# A minibinder against ureidoglycolate lyase

The starting design was a 63-residue helical minibinder, modelled against ureidoglycolate lyase with its second and third helices and their connecting loop facing the target.

Target sequence: MQWARGKTGNGTEVIGVIADDMLHPRAALGSDEAAGEAIPLADVTLMAPVKPGKFIGLWNNFKAAAEKGGHAHPEHPLYFFKADTSLSGPGAVVEIPASAGRVVFEGELGIVIGKTCKDITPEEAKQAILGYTCINDFTSLDILNADPSFPQWTRAKSFDGFGVAGPVIETEIDWSALEIKVLVNERERQSYPASDMILPPEQIVSCLSRDMTLHPGDLIACGTSLGARPVKPGMAVEVVIEGIGSVGVTMSAPPE

Starting design: GESLFEQAREAFEEAMEREGLPFDEEDARRFLSPYVYYTDDDFDDEELEDLAEDFVDWYRRNR

In silico complex, binder last:
């Protein structure tokens, strides 16, 4: 089942389920309640499939990257927040602000929370996860590395448009069989298996639920592995996960 | 494989020479350090030339 959020030709925003080339409106994310007539998918412009209350990203959650970096495997998620205003989706234009300096893409698998949970086990977390989406976690390396006494993870990752999500939420997929890829100007620059995660999605959700209440629509980026690269104005950057889809944006310069 | 510094050295040195600027290995390593643990050390020639242009700009801003 694929959930999508989109805009119709008259500007109305709709959340629903894709079936038979139609978007079937639903009352809310994860709801069985119909909320209107089905809309031809060709008449819908897709958006980020959620508007998260919390947008969380992980650092150091892939074995290959941890080994290259000489980092221990964490037992608890090492996480930061992305501002809600960082959210963008398919077809966005993402500005690289002058203050951001050097920016890299980071292709990631995203977890979408489907029901409110707190203090849950990994087994219970399987029921709390609605599904998965593609994420690009754009990051200012210059901001992140500017002050070694206090790396500003959230600041480096929270510029407008730096949190790309989409194109859909896939609810019926084996996350461990997925391959995360990033294309820049149609050339593959990053590719890694989701099965290389140090902390799998159920464990991530279980651990985070002990720190805070998670709500439907909360979005958790599982981290990235090796292959992140600089982006510059004019580049087209696309995160591709077979079985979910692809989400692409175009990078731009700041206005004069 | 070859480290990012080893891959980039020739391109950086040539770019600095074209601009009439001094090449120092310590500067190049300092510039590249934020990319440590990000890359798979598999940049192609076009990417290395782009990094070299960024290094020239970085040097000018930080001298």
């Amino acid at each position: 089942m694929q959930w999508a959020r989109g805009k119709t030709g008259n500007g109305t925003e709709v959340i629903g389920v894709i079936a038979d080339d139609m978007l079937h409106p639903r009352a809310a994310l994860g709801s069985d309640e119909a909320a209107g007539e089905a809309i031809p998918l060709a008449d819908v412009t897709l958006m980020a499939p959620v508007k998260p209350g919390k947008f969380i990203g992980l650092w150091n959650n892939f074995k290959a990257a941890a080994e290259k970096g000489g980092h221990a495997h964490p037992e608890h998620p090492l996480y930061f927040f992305k501002a809600d205003t960082s959210l963008s989706g398919p077809g966005a234009v993402v500005e690289i602000p002058a203050s951001a300096g050097r920016v890299v893409f980071e292709g990631e698998l995203g977890i979408v929370i489907g029901k409110t949970c707190k203090d849950i086990t990994p087994e219970e977390a399987k029921q709390a996860i609605l599904g998965y989406t593609c994420i690009n976690d754009f990051t200012s390396l210059d901001i992140l590395n500017a002050d070694p006494s206090f790396p500003q993870w959230t600041r480096a990752k929270s510029f407008d448009g730096f949190g790309v999500a989409g194109p859909v939420i896939e609810t019926e997929i084996d996350w461990s069989a997925l391959e995360i890829k990033v294309l820049v100007n149609e050339r593959e620059r990053q590719s890694y298996p989701a099965s290389d995660m140090i902390l799998p999605p159920e464990q991530i959700v279980s651990c985070l639920s002990r720190d805070m209440t998670l709500h439907p629509g909360d979005l958790i980026a599982c981290g990235t592995s090796l292959g992140a690269r600089p982006v510059k104005p004019g580049m087209a950057v696309e995160v591709v996960i077979e079985g979910i889809g692809s989400v692409g944006v175009t990078m731009s310069a700041p206005p004069e | 494989g070859e480290s990012l510094f080893e891959q980039a050295r020739e391109a950086f040195e040539e770019a600095m020479e074209r601009e009439g600027l001094p090449f120092d290995e310590e500067d190049a390593r300092r510039f590249l350090s934020p990319y440590v643990y990000y890359t798979d050390d598999d940049f192609d020639d076009e990417e290395l030339e782009d990094l070299a242009e960024d290094f020239v700009d970085w040097y000018r801003r930080n001298r």

On the binder's second helix, Phe31 met the target's Arg102, while Pro34 and Tyr35 lay against its Leu141. In the loop, binder Tyr38 rested among target Glu106, Leu141 and Ala228 and formed backbone hydrogen bonds with Gly227 and Ala228. Acidic residues along the loop and third helix paired with the target's Lys68, Arg187, Arg189, Arg229 and Lys232.

All structures and binding effects described here came from computation, not experiment. Each mutant was built on and compared with the working design, the best one up to that point.

## 1. P34L + D40S + D54P

This mutant was predicted to bind far more weakly. It had no reliable pose, so only the old contacts offered clues. Binder Asp40 and Asp54 had formed salt bridges with target Arg229 and Lys232, which neither replacement could do. Proline may also have disrupted the third helix.

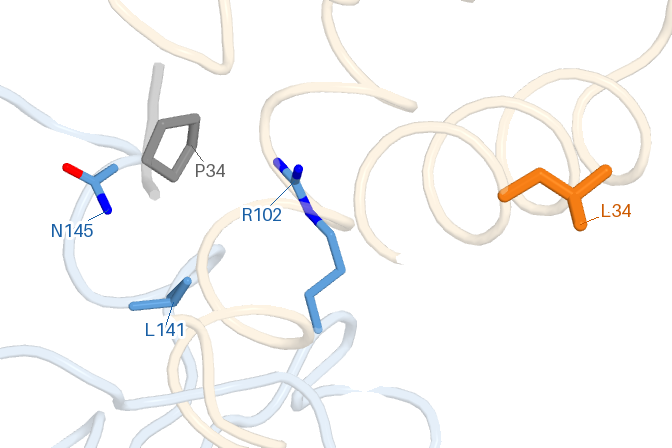
P34L overlaid on the earlier pose near Arg102, Leu141 and Asn145, with the old side chain gray, the new one orange and target residues blue. These views use one predicted model apiece and draw its polar contacts as dashes; only those that persist from model to model count as bonds in the text.

## 2. Y38R

The calculation strongly disfavored Y38R, and the binder could not be placed with confidence. The tyrosine had lain against target Glu106, Leu141 and Ala228. Arginine could in principle pair with that glutamate, but in this background it did not make up for losing the ring.

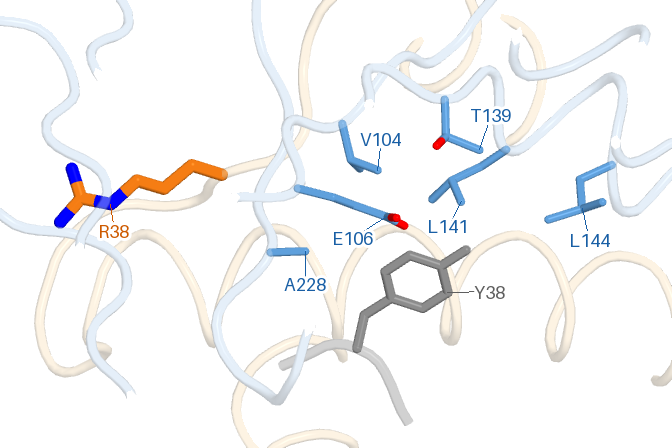
Y38R overlaid on the earlier pose near target Glu106, Leu141 and Ala228.

## 3. P34L

Alone, P34L came out about level in the prediction and was not kept. Leucine retained proline's contact with target Leu141 and reached Arg102 and Asn145 as well. Meanwhile, binder Tyr38 lost its contact with Leu141, and the backbone hydrogen bond to target Gly227 passed from Tyr38 to Tyr37. Gains and losses may have cancelled. The result pointed to D40S, D54P or the combination as the trouble in mutant 1.

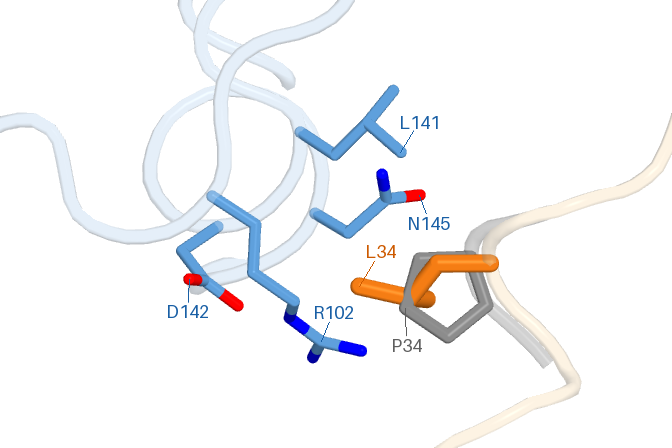
P34L beside target Arg102, Leu141, Asp142 and Asn145.

## 4. Y38E + D41E + D54R

Together these mutations were predicted to weaken binding sharply. No dependable pose emerged, but charge repulsion was a plausible cause: the binder now offered a glutamate near target Glu106 and an arginine near target Lys232. D41E at least kept the charge that had paired with target Lys68.

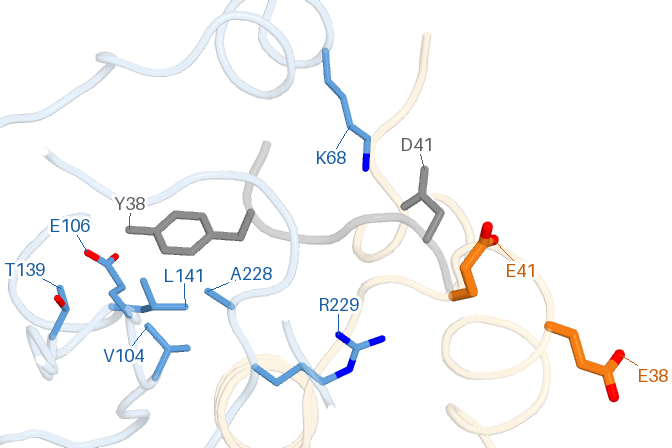
Y38E and D41E overlaid on the earlier pose near target Lys68, Glu106 and Leu141.

## 5. Y38H + D40N + D54K

This combination fell far behind in the prediction, with its placement uncertain. Histidine offered a smaller ring to target Leu141 and Ala228, asparagine removed the charge facing Arg229, and lysine reversed the one facing Lys232. Their effects could not be separated.

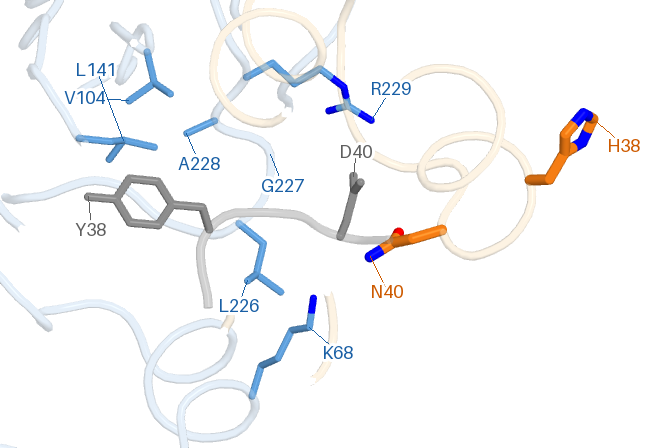
Y38H and D40N overlaid on the earlier pose near target Leu141, Ala228 and Arg229.

## 6. E46D + D50K + L51I

These mutations were predicted to diminish binding greatly, and no trustworthy complex was obtained. Binder Glu46 had paired with target Arg187, while Asp50 and Leu51 had only grazed Lys232 and Pro230. Placing a lysine beside the target's Lys232 was the most obvious chemical mismatch.

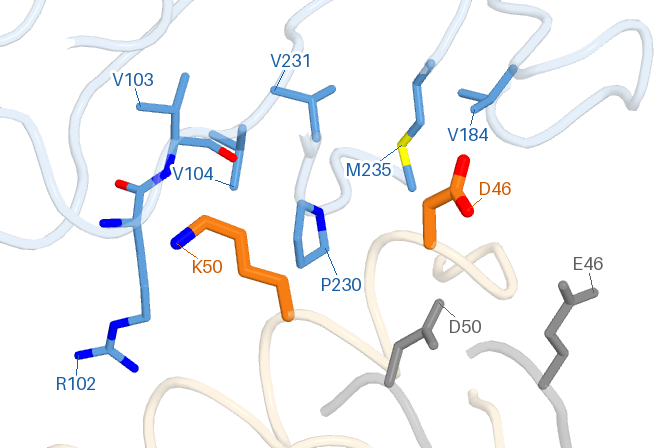
D50K and E46D overlaid on the earlier pose, with target Arg102, Pro230 and Met235.

## 7. E47Q

E47Q alone was heavily disfavored by the calculation and left the binding mode unresolved. Binder Glu47 had lain against target Arg189 and Arg229, forming salt bridges with both. Glutamine has nearly the same shape but no charge, which suggested that the charge mattered.

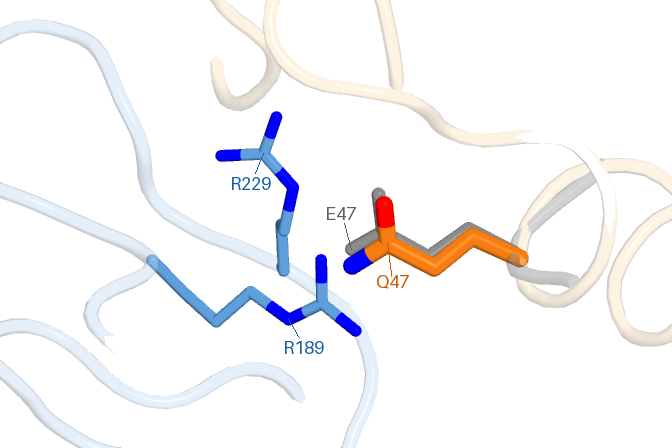
E47Q overlaid on the earlier pose near target Arg189 and Arg229.

## 8. D41A + F43H + E47A

This mutant was predicted to bind much more weakly and had no convincing pose. The alanines removed the carboxylates that had paired with target Lys68, Arg189 and Arg229, and histidine put a more polar ring near Pro230. Given mutant 7, losing binder Glu47 might have been enough.

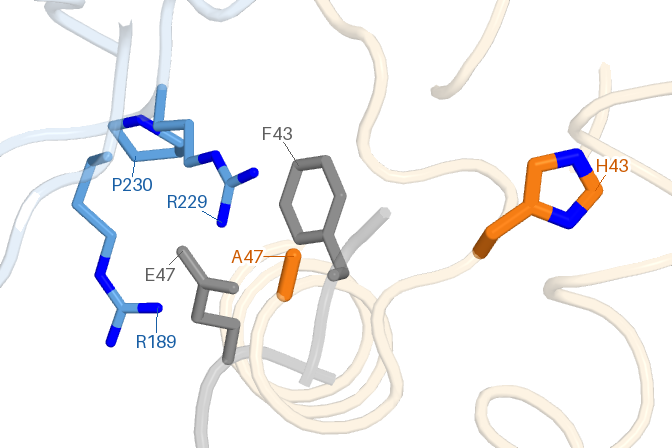
E47A and F43H with target Arg189, Arg229 and Pro230.

## 9. F31A + D40S + E53D

The prediction put this mutant far behind, without a reliable placement. Alanine removed the ring that had rested on target Arg102, and serine gave up the salt bridge to Arg229. Binder Glu53 had only brushed target Lys232, making its shortening the least obvious culprit.

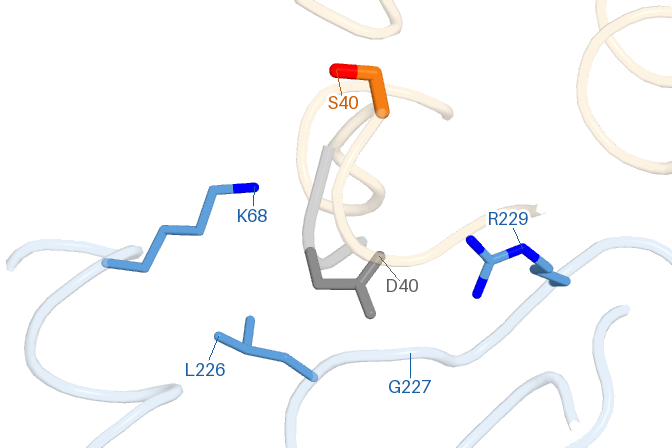
D40S overlaid on the earlier pose near target Lys68, Leu226 and Arg229.

## 10. D50N

D50N was predicted to weaken binding severely, and the model settled on no clear pose. Binder Asp50 had made only marginal contact with target Lys232, so direct contacts did not explain the size of the loss. Longer-range attraction to this basic surface may have contributed.

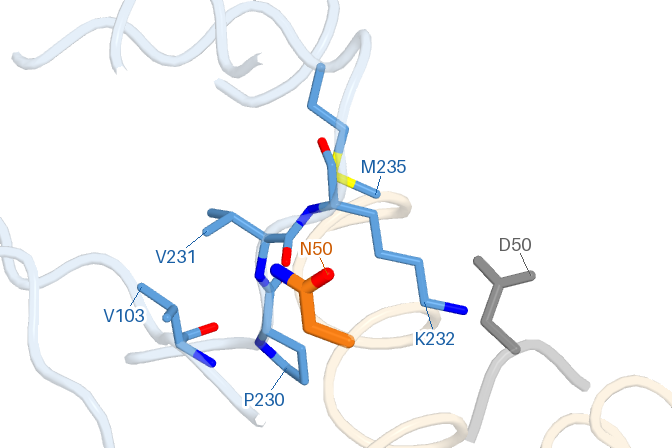
D50N overlaid on the earlier pose near target Pro230, Lys232 and Met235.

## 11. P34L + Y38N + F43L

The calculation strongly disfavored this set and gave it no credible pose. Since P34L alone had been neutral, suspicion fell on the two lost aromatic rings, one against target Leu141 and Ala228 and the other near Arg229 and Pro230.

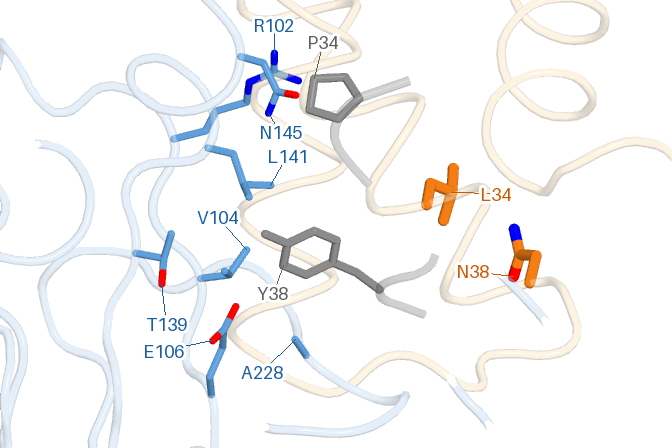
Y38N and P34L overlaid on the earlier pose near target Arg102, Glu106 and Leu141.

## 12. Y37L + T39S + E47Y

This mutant was predicted to bind more weakly. Binder Leu37 touched target Ala65 in place of Gly69, and Ser39 lacked threonine's backbone hydrogen bond to Lys68. Tyr47 still lay against target Arg229 but could form no salt bridge with it or with Arg189. That loss fitted the earlier results at position 47, although the drop was smaller here.

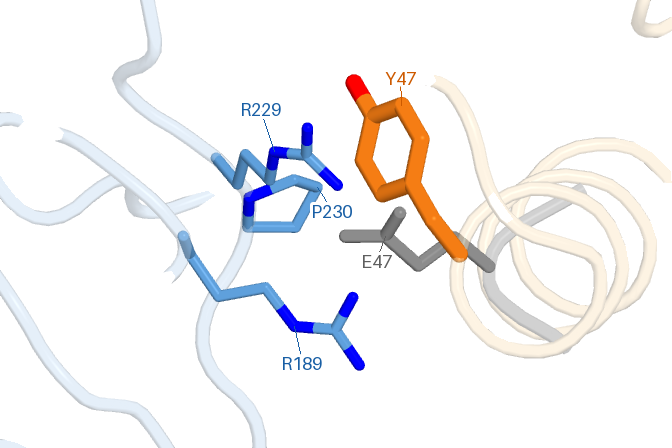
E47Y beside target Arg189, Arg229 and Pro230.

## 13. Y35L + Y37D + E46D

Predicted binding was essentially unchanged, and the mutations were not retained. Each new residue kept its predecessor's partners: binder Leu35 against target Leu141 and Pro230, Asp37 against Gly69, and Asp46 paired with Arg187. Elsewhere, binder Glu53 gained a salt bridge to target Lys232, while Tyr38 lost contact with Leu141. Neither position 35 nor 37 appeared to require a ring.

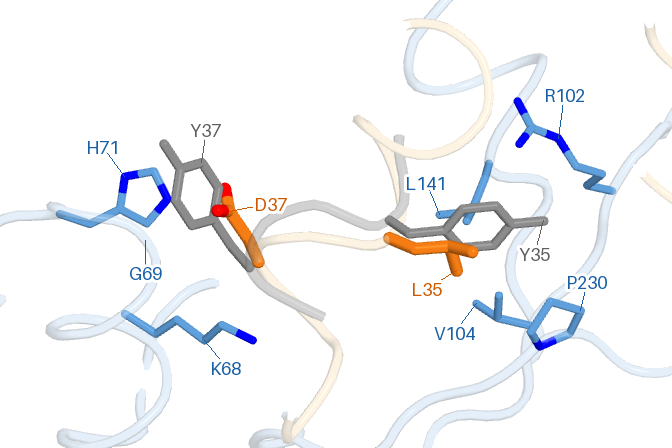
Y35L and Y37D with target Gly69, Leu141 and Pro230.

## 14. Y37G

Y37G was predicted to boost binding and entered the working design. Glycine gave up the contact with target Gly69 and only skimmed Leu226, while binder Asp50 gained a hydrogen bond to target Lys232 involving the backbone. With no side chain to add contacts, glycine may have helped by letting the loop settle more comfortably.

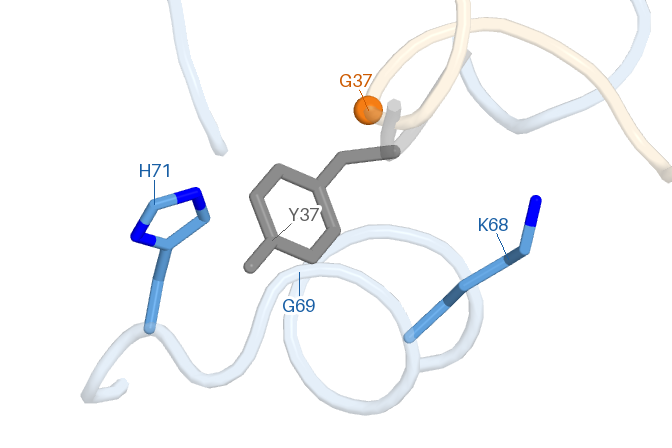
Y37G beside target Lys68, Gly69 and His71.

## 15. Y38N + F43L + D50E

This mutant came out far behind the new working design in the prediction. Binder Asn38 kept the backbone hydrogen bonds to target Gly227 and Ala228 but no longer nestled against Leu141 and Ala228. Leu43 lost the ring's packing on target Arg229 and Pro230, and Glu50 lost the hydrogen bond to Lys232. Binder Thr39 and Asp42 also shed hydrogen bonds to target Lys68 and Arg229. The backbone pairing at position 38 was apparently not enough by itself.

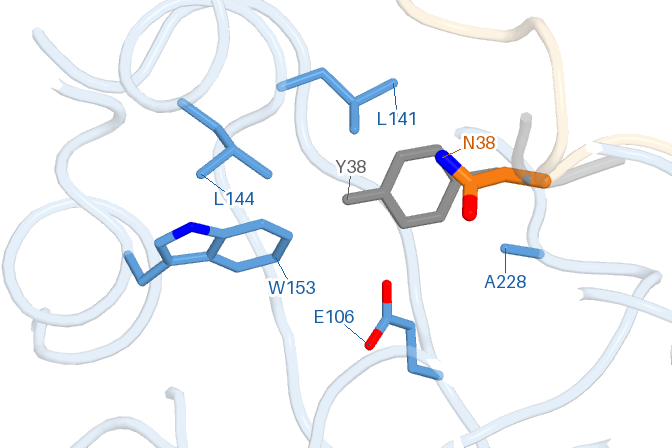
Y38N beside target Glu106, Leu141 and Ala228.

## 16. P34V + Y38R + F43W

These mutations were predicted to strengthen binding, and all were carried forward. Binder Arg38 formed a salt bridge with target Glu106 while keeping the Leu141 contact and the backbone pairing. Val34 added contacts with target Arg102 and Asn145, and Trp43 laid a larger ring on Arg229 and Pro230. A few contacts went, including binder Thr39's hydrogen bond to target Lys68.

Y38R alone had fared very badly in mutant 2, so its effect seemed to depend on Gly37, Val34, Trp43 or some mix of them. No single mutation could be credited with the gain.

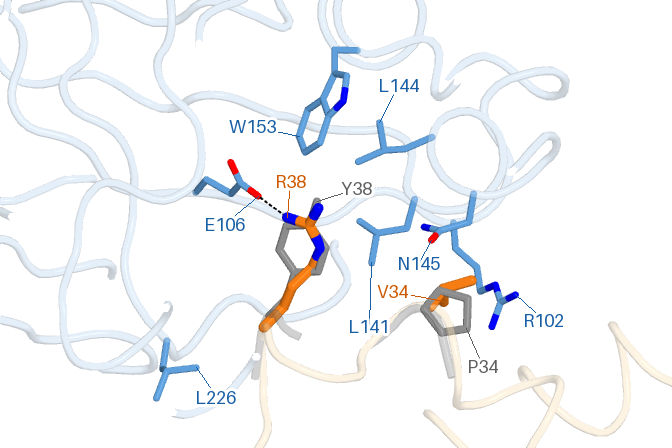
Y38R and P34V with target Arg102, Glu106, Leu141 and Asn145.

## 17. S3D + V36E + D42N

The calculation favored this mutant, which became the working design. The contacts did not show why. Binder positions 3 and 36 had no persistent target partner before or after, and Asn42 kept aspartate's backbone hydrogen bond to target Arg229. A slightly more negative binder may have suited the basic site.

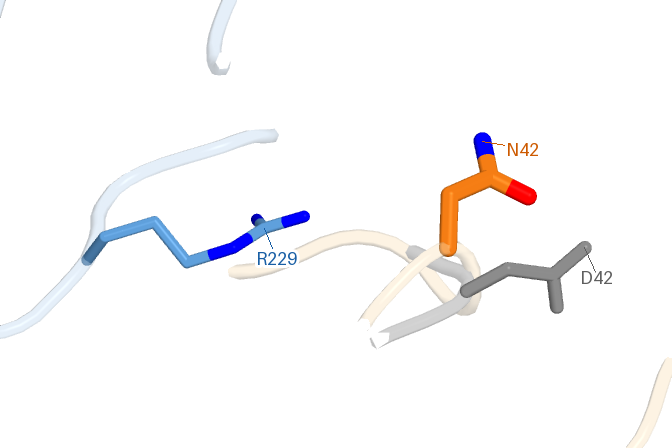
D42N beside target Arg229.

## 18. L48K

L48K made no appreciable difference to predicted binding and was not adopted. Neither leucine nor lysine at this third-helix position made lasting contact with the target, which probably explained why a positive charge was tolerated.

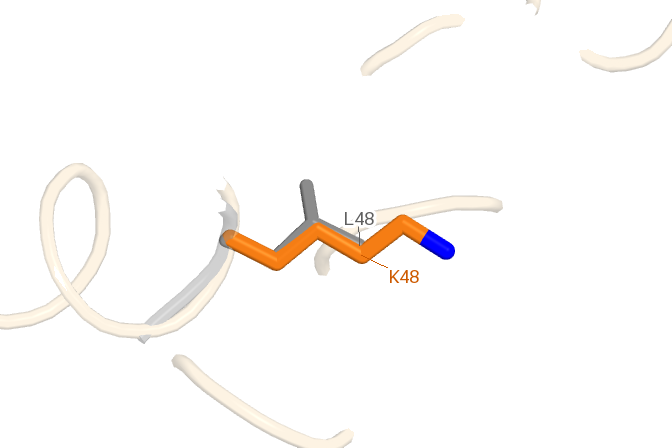
L48K, with no target residue close enough to be drawn.

## The best design and what the target wants

Mutant 17 was the best overall, carrying S3D + P34V + V36E + Y37G + Y38R + D42N + F43W. It was predicted to bind far more tightly than the starting design, with a confidently modelled interface.

Final design: GEDLFEQAREAFEEAMEREGLPFDEEDARRFLSVYEGRTDDNWDDEELEDLAEDFVDWYRRNR

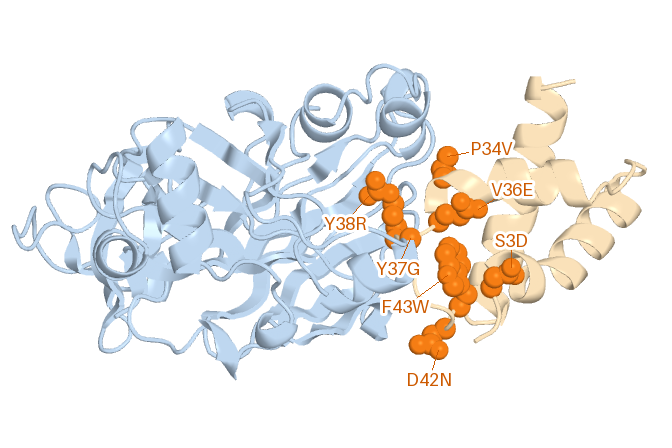
The final complex, with the target pale blue, the binder pale orange and side chains that differ from the start as orange spheres.

The predictions favored an acidic binder face against the target's basic residues. The clearest evidence was for binder Glu47, between target Arg189 and Arg229, and Asp50, near Lys232, where swapping either acid for its amide was very costly. Binder Asp40, Asp41, Asp44, Glu46 and Asp54 supplied further salt bridges, though none was tested alone.

The calculation also favored covering target Leu141 and Pro230 with hydrophobic side chains: valine at binder position 34, tyrosine or leucine at 35, and a large aromatic at 43. Binder Phe31 remained against target Arg102. Glycine was preferred at 37. Position 38 did best with a large side chain that reached target Leu141 while its backbone paired with Gly227 and Ala228. Tyrosine served, and arginine added a salt bridge to Glu106, but was favored only in the company of Gly37, Val34 and Trp43.

On these predictions, the changes to avoid were neutralizing or reversing the acids that face the target, shrinking the side chains at 38 and 43 together, and placing an acid near the target's Glu106.